The surface this binder covers is a long, mostly helical stretch of its target, where small and medium hydrophobic side chains lie among polar and charged ones and a serine-rich loop links the helices. The target is D67c9873-148d-4e96-a617-e37e28981b5f-CDS, from Sordariomyceta, and the sequence here may be just one domain of it.

Target sequence: MSNKITNARIAELQRLMDRKDELRTTIQEKQDAMQRIVDTMNEEAQTLTSSSAKAVMAARGKVSSTLSYQDEVDSYEIAIARLEELYAEVEAELKGLQELMEPQDST

The binder is a 68-residue minibinder that meets the target with two helices.

Starting binder: SAELRRQLREKREERREVLNEILRVIDYIEEQEEKGNEEGVKEGEKRADELFEEALELQNQKMELYNQ

Predicted structure:
Amino acid sequence: MSNKITNARIAELQRLMDRKDELRTTIQEKQDAMQRIVDTMNEEAQTLTSSSAKAVMAARGKVSSTLSYQDEVDSYEIAIARLEELYAEVEAELKGLQELMEPQDST
Amino acid sequence: SAELRRQLREKREERREVLNEILRVIDYIEEQEEKGNEEGVKEGEKRADELFEEALELQNQKMELYNQ
């Protein structure tokens, strides 16, 4: 009984650690993807200059695509924030389980 | 951090508003061209230049926040 409970808790610790690593990897992947979009917007901002009606009207496509890029960034930020909340929950679960498995102080 | 993320969101929202105004100015310029109103076209060009500068400044401010 006691060895089975301890082994189950060790397995749960490992599962939570693996889950935390998966979340960290997913967060990093989304941050990297978002950064590429931000970099693209920076490059386009360097080219969004105009001193004539023809150039301003030709810029419509770039302005519209920049608005779409900003919507994508907002979506990434929402997803990352939710993933960071999940990460914090897993960390709290890990701490709670680790405290249950620690020997009590002699006092 | 939640505060940095909030500041970035605010800058993106400000830039979005400027970009939408640029689209409205482009529509205005097109209408003035169809009417043959050269003064309206030049007014629209001046407004668009101001908005492009504002959008660039907002993007630069966003990049400063990202680099924190």

No assay stands behind what follows: structures and binding outcomes alike are computational predictions. Each step is compared with the parent sequence, the best design up to that point.

What happens with L23F+E45D? The pair is expected to reduce affinity sharply. In the parent sequence, binder Leu23 in the first helix rests on the target's Val63. Binder Glu45 in the second helix lies against target Ser52 and Ala53, hydrogen bonding to the backbone of the latter. The variant cannot be placed reliably, so its contacts are unknown. A phenyl ring may crowd the Val63 site, or the shorter acid may fit poorly. Both changes are dropped.

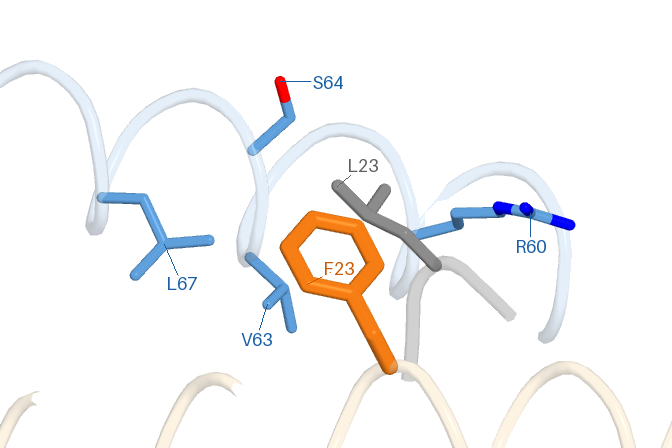
L23F near target Arg60, Val63, Ser64 and Leu67, with the old side chain in gray, the new one in orange and the target's residues in blue. The close-ups each come from a single predicted structure, whose polar contacts are dashed; the text goes by what most predictions agree on, which may be fewer bonds.

How does R16H+D27E fare? Here the expectation is reduced affinity. Both positions belong to the binder's first helix: Arg16 leans on target Leu67 and forms salt bridges with Asp71 and Asp74, while Asp27 pairs with target Arg60. No dependable pose emerges for the variant. Histidine is shorter than arginine and mostly neutral, so it probably serves those acids poorly, though lengthening the acid at 27 may matter too.

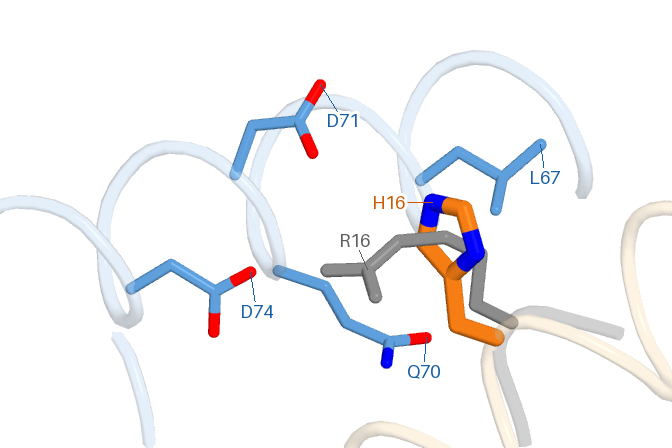
R16H beside target Leu67, Gln70, Asp71 and Asp74.

And aromatic rings, as in D27W+E45F? These are expected to reduce affinity, and the arrangement of the complex is again uncertain. Tryptophan cannot reproduce the salt bridge from binder Asp27 to target Arg60, and phenylalanine has no polar group to offer the target backbone at Ala53. Lost polarity or added bulk could be responsible at either site.

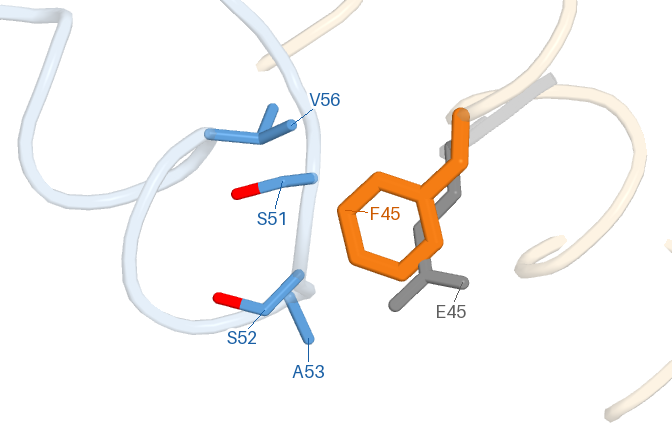
E45F with target Ser51, Ser52, Ala53 and Val56.

What does R24E+D49N do? It is expected to enhance affinity. Position 24, in the binder's first helix, makes no consistent target contact as either arginine or glutamate. In the second helix, Asp49 only grazes target Ser50 and Ser51, whereas Asn49 settles against Ser50 and hydrogen bonds to the Ser51 backbone. Meanwhile binder Glu45 gives up its hydrogen bond to Ala53.

An amide can both donate and accept hydrogen bonds, which plausibly suits an uncharged loop. An indirect contribution from Glu24 cannot be excluded, however. Both changes enter the parent sequence.

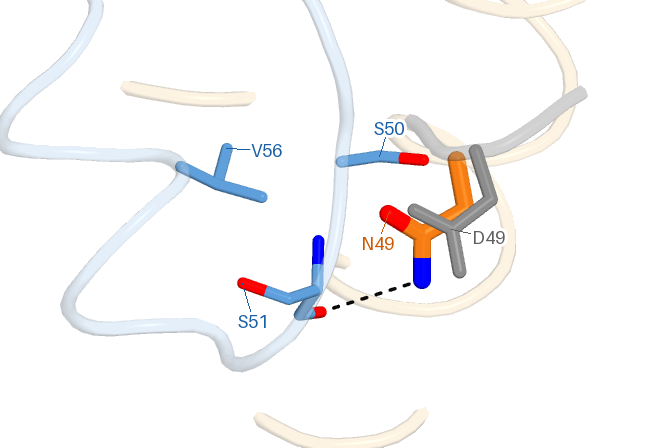
D49N next to target Ser50, Ser51 and Val56.

Where does L19K+D27Q lead? A large reduction in affinity is expected. Leu19, in the binder's first helix, sits among target Val63, Thr66 and Leu67. Lysine keeps only Leu67 of these and finds a salt bridge with Asp71, while Gln27 no longer holds target Arg60.

The whole pose shifts. Binder Arg12 loses its contacts with target Gln70, Val73 and Asp74, and binder Arg15 picks up Asp74. Binder Ile26 and Phe52 gain target Val63 and Thr66, respectively. The new contacts apparently do not repay the disrupted packing and lost charge pairs, and the parent sequence stands.

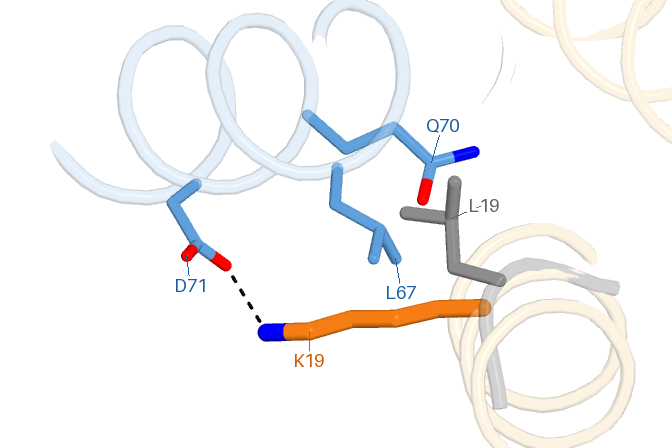
L19K with target Leu67, Gln70 and Asp71, the old binder laid onto the new pose.

What about the conservative pair E30Q+L56I? It is expected to reduce affinity. Glu30, in the binder's first helix, lies along target Met57 and forms a salt bridge with Arg60. Glutamine retains just a hydrogen bond to Arg60. In the second helix, Leu56 rests on target Ala45, but isoleucine, which branches closer to the backbone, merely brushes Ala45 and Thr49. Binder Glu45 regains its bond to Ala53, seemingly too little to offset these losses.

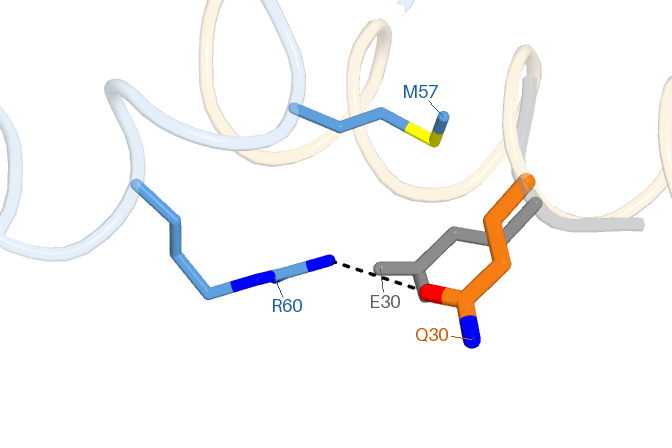
E30Q alongside target Met57 and Arg60.

How do the same positions respond to E30I+L56S? Affinity is again expected to fall. Binder Ile30 keeps the contact with target Met57 but cannot pair with Arg60, and the small Ser56 makes no lasting contact with the target. Together with the previous step, this suggests that Glu30 supplies both packing and charge, although the altered position 56 could account for either result.

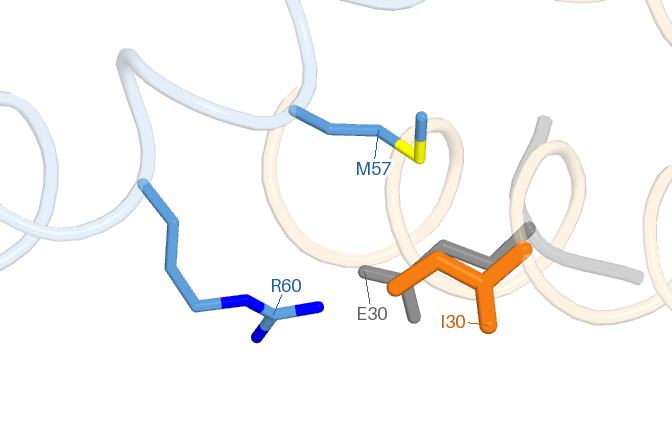
E30I facing target Met57 and Arg60.

What comes of I26W+E30H? This combination is expected to reduce affinity greatly. Ile26, in the binder's first helix, nestles among target Val56, Met57 and Arg60, one turn from Glu30. The variant has no trustworthy pose to inspect. Tryptophan may be too large for that space, and histidine removes an acidic partner of Arg60.

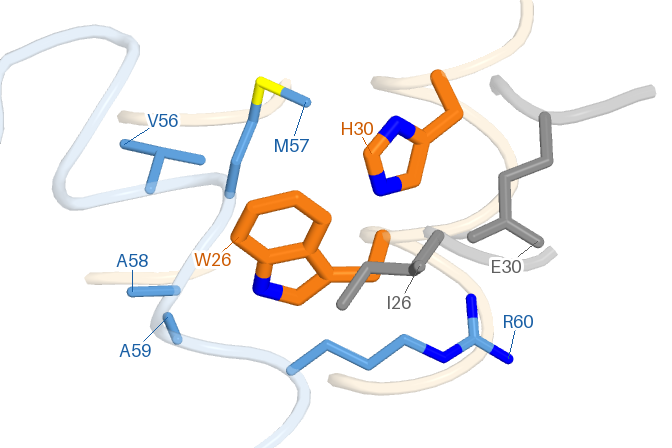
I26W+E30H around target Val56, Met57 and Arg60.

What does E45I do on its own? The single change is expected to reduce affinity. Binder Ile45 still touches target Ser52 and Ala53, and it contacts Ser51 as well, but elsewhere binder Phe52 loses target Val56. A branched hydrocarbon may be a poor neighbor for the polar loop, or it may disturb nearby packing. Either way, touching the loop does not seem to be enough, and Glu45 stays.

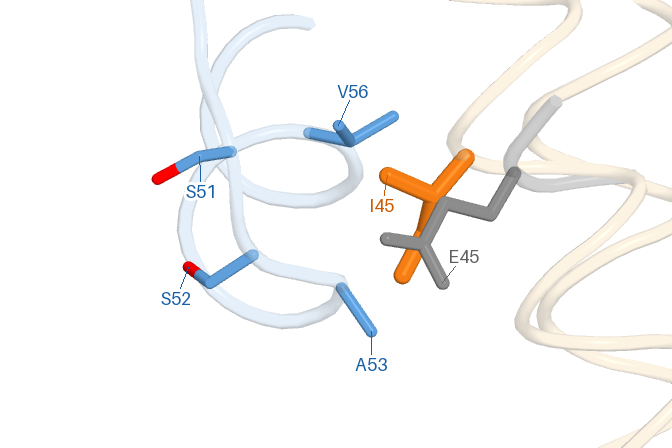
E45I against target Ser51, Ser52, Ala53 and Val56.

What is the effect of R5N+E30D? A steep drop in affinity is expected. Arg5, near the start of the binder's first helix, forms a salt bridge with target Glu84 that neutral asparagine cannot make. Asp30 keeps the charge of glutamate but has less reach toward target Arg60 and less surface for Met57. With the pose unresolved, these remain chemical inferences.

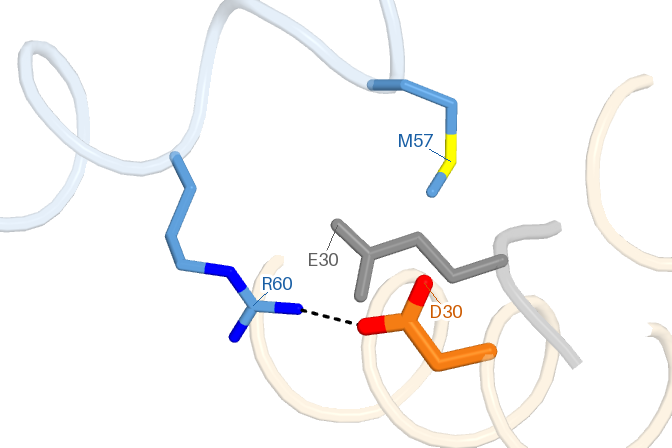
E30D near target Met57 and Arg60.

How does R12H+L23I compare with the parent sequence? It is expected to bind less tightly. Binder Arg12, in the first helix, hydrogen bonds to target Gln70 through a backbone group, touches Val73 and pairs with Asp74. Histidine keeps the hydrogen bond and lies against Gln70 and Val73, but the salt bridge is gone. Binder Leu23, which in this parent sequence touches both target Arg60 and Val63, keeps only Val63 as isoleucine. Either loss could explain the outcome.

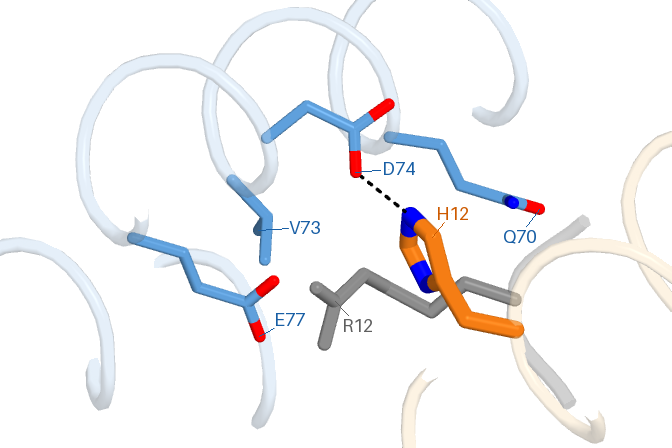
R12H among target Gln70, Val73, Asp74 and Glu77.

And L23M+D27K? Affinity is expected to be much reduced. Flexible Met23 preserves the binder's contacts with target Arg60 and Val63. Lys27, however, makes no stable contact, and it puts a positive charge where an acid paired with Arg60. Elsewhere, binder Leu56 slips off target Ala45, while binder Glu45 recovers its bond to Ala53. The charge reversal is the likelier cause, though it is not tested alone.

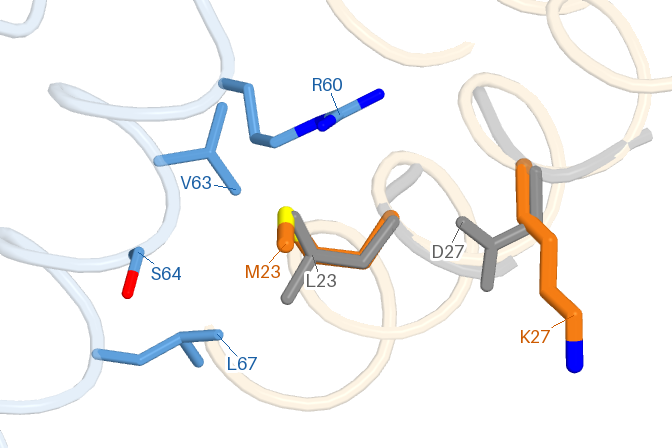
L23M+D27K with target Arg60, Val63, Ser64 and Leu67.

What follows from E45D+Y66H? The pair is expected to reduce affinity substantially. Binder Asp45 keeps target Ser52 and Ala53 and even hydrogen bonds to the Ala53 backbone. At the end of the second helix, Tyr66 covers target Val38, whereas the smaller, more polar histidine finds no steady partner. The contacts point toward position 66, but Asp45 also appeared in the first step's poorly ranked variant and cannot be cleared.

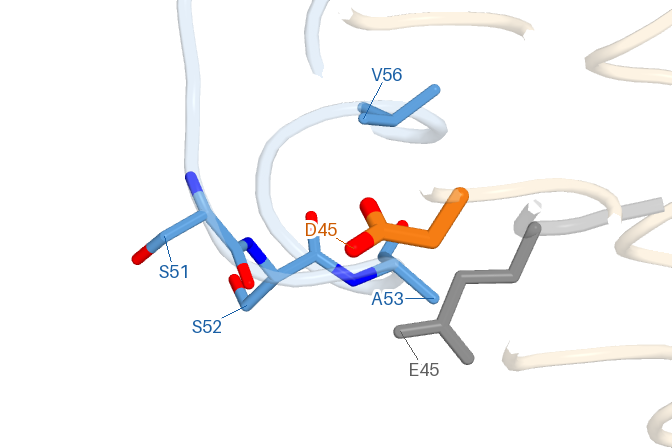
E45D beside target Ser51, Ser52, Ala53 and Val56.

What happens with Q59V+K62F? Enhanced affinity is expected. Both positions lie in the binder's second helix. Gln59 hydrogen bonds to target Asn42 and touches Ala45; valine rests against both but cannot make that bond. Lys62 hardly reaches target Met41 and Gln70, while Phe62 lies on Val38. Binder Leu56 loses target Ala45.

A ring covering a hydrophobic valine is a plausible source of the gain, though this step alone cannot separate the changes. Both are carried into the parent sequence.

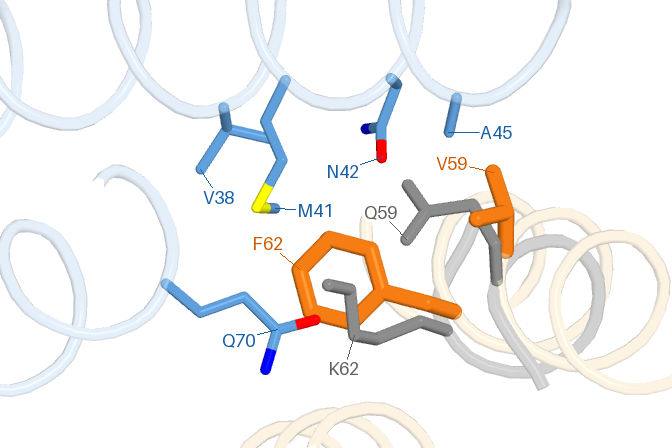
Q59V+K62F near target Val38, Met41, Asn42 and Ala45.

How does N49D+Y66F turn out? It is expected to reduce affinity. Returning binder position 49 to aspartate removes the hydrogen bond to the target's Ser51 backbone, leaving only a glancing contact with Ser50. In this parent sequence, binder Tyr66 hydrogen bonds to target Gln35 and lies on Gln35 and Val38. Phenylalanine, lacking the hydroxyl, keeps only the packing against Gln35.

Binder Met63 gains target Val38, and binder Glu45 trades its Ser51 contact for the bond to Ala53. The result fits a role for Asn49, for the tyrosine hydroxyl or for both, and the parent sequence is retained.

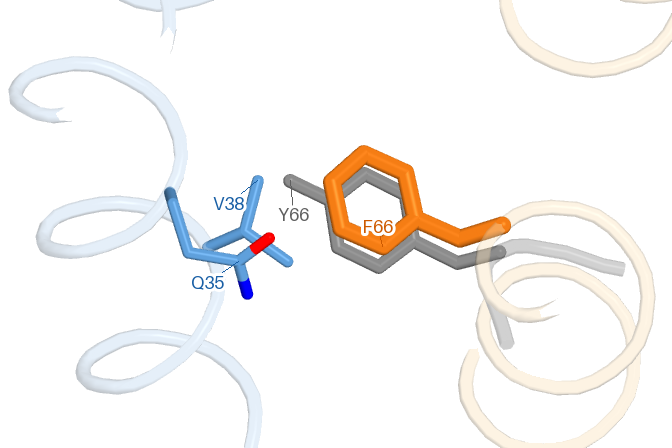
Y66F next to target Gln35 and Val38.

What does the reversion V59Q bring? It is expected to enhance affinity. Like valine, binder Gln59 lies against target Asn42 and Ala45, and its earlier hydrogen bond does not reappear. The differences are elsewhere: binder Leu56 regains target Ala45, Met63 reaches target Val38 and Arg5 touches target Ala81, while binder Ile29 loses target Val56.

Glutamine is more comfortable in a helix than valine and may let its neighbors seat better. The change is kept. Since position 59 is now back where it began, the earlier predicted gain can be assigned to K62F.

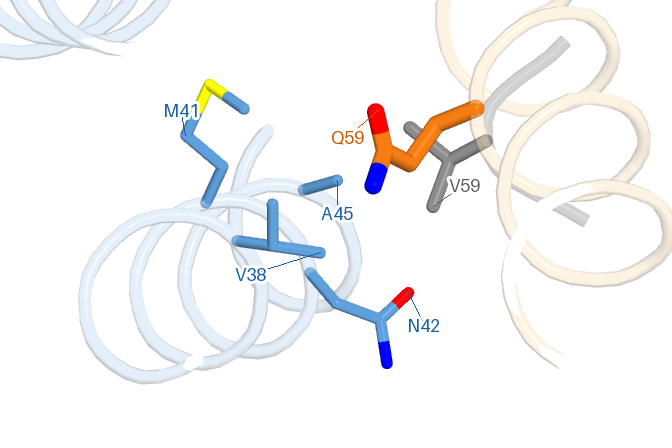
V59Q with target Val38, Met41, Asn42 and Ala45.

This is the best design overall. It differs from the start by R24E+D49N+K62F, has a confidently modelled interface and is expected to bind far more tightly than the starting binder.

Final binder: SAELRRQLREKREERREVLNEILEVIDYIEEQEEKGNEEGVKEGEKRANELFEEALELQNQFMELYNQ

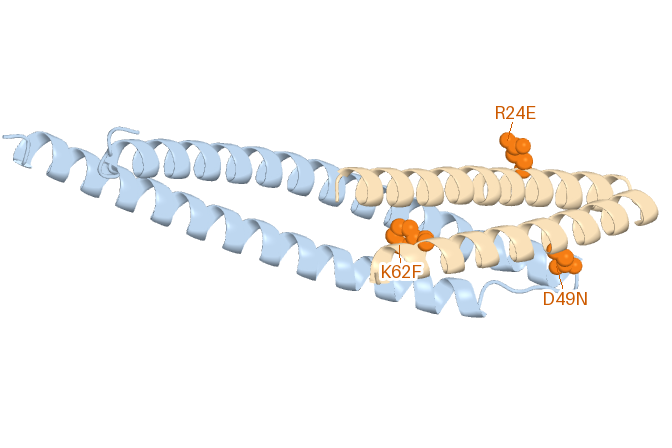
The final complex, with the target in pale blue, the binder in pale orange and the side chains that differ from the start as orange spheres.

What, then, does this target want from a binder? Along the binder's first helix, the predictions favor complementary charges: Arg5 for target Glu84, Arg12 and Arg16 for the acidic patch at Asp71 and Asp74, and Asp27 and Glu30 for Arg60. Between them, they favor aliphatic Leu19, Leu23 and Ile26 over the target's hydrophobic stretch from Val56 to Leu67.

Along the binder's second helix, they favor polar Glu45 and Asn49 at the serine-rich loop, Phe52 on target Leu48, Val56 and Val63, and Leu56 and Gln59 around target Ala45. Target Val38 is best covered by binder Phe62, Met63 and Tyr66, with the tyrosine also bonding to target Gln35.

The predictions argue against neutralizing or reversing the paired charges, placing a charge at binder position 19, introducing large rings at 23 or 26, and using branched isoleucine at 45 or valine at 59. Most of these preferences come from paired changes, so the firmest are those for Glu45 over isoleucine, Gln59 over valine and Phe62 over lysine.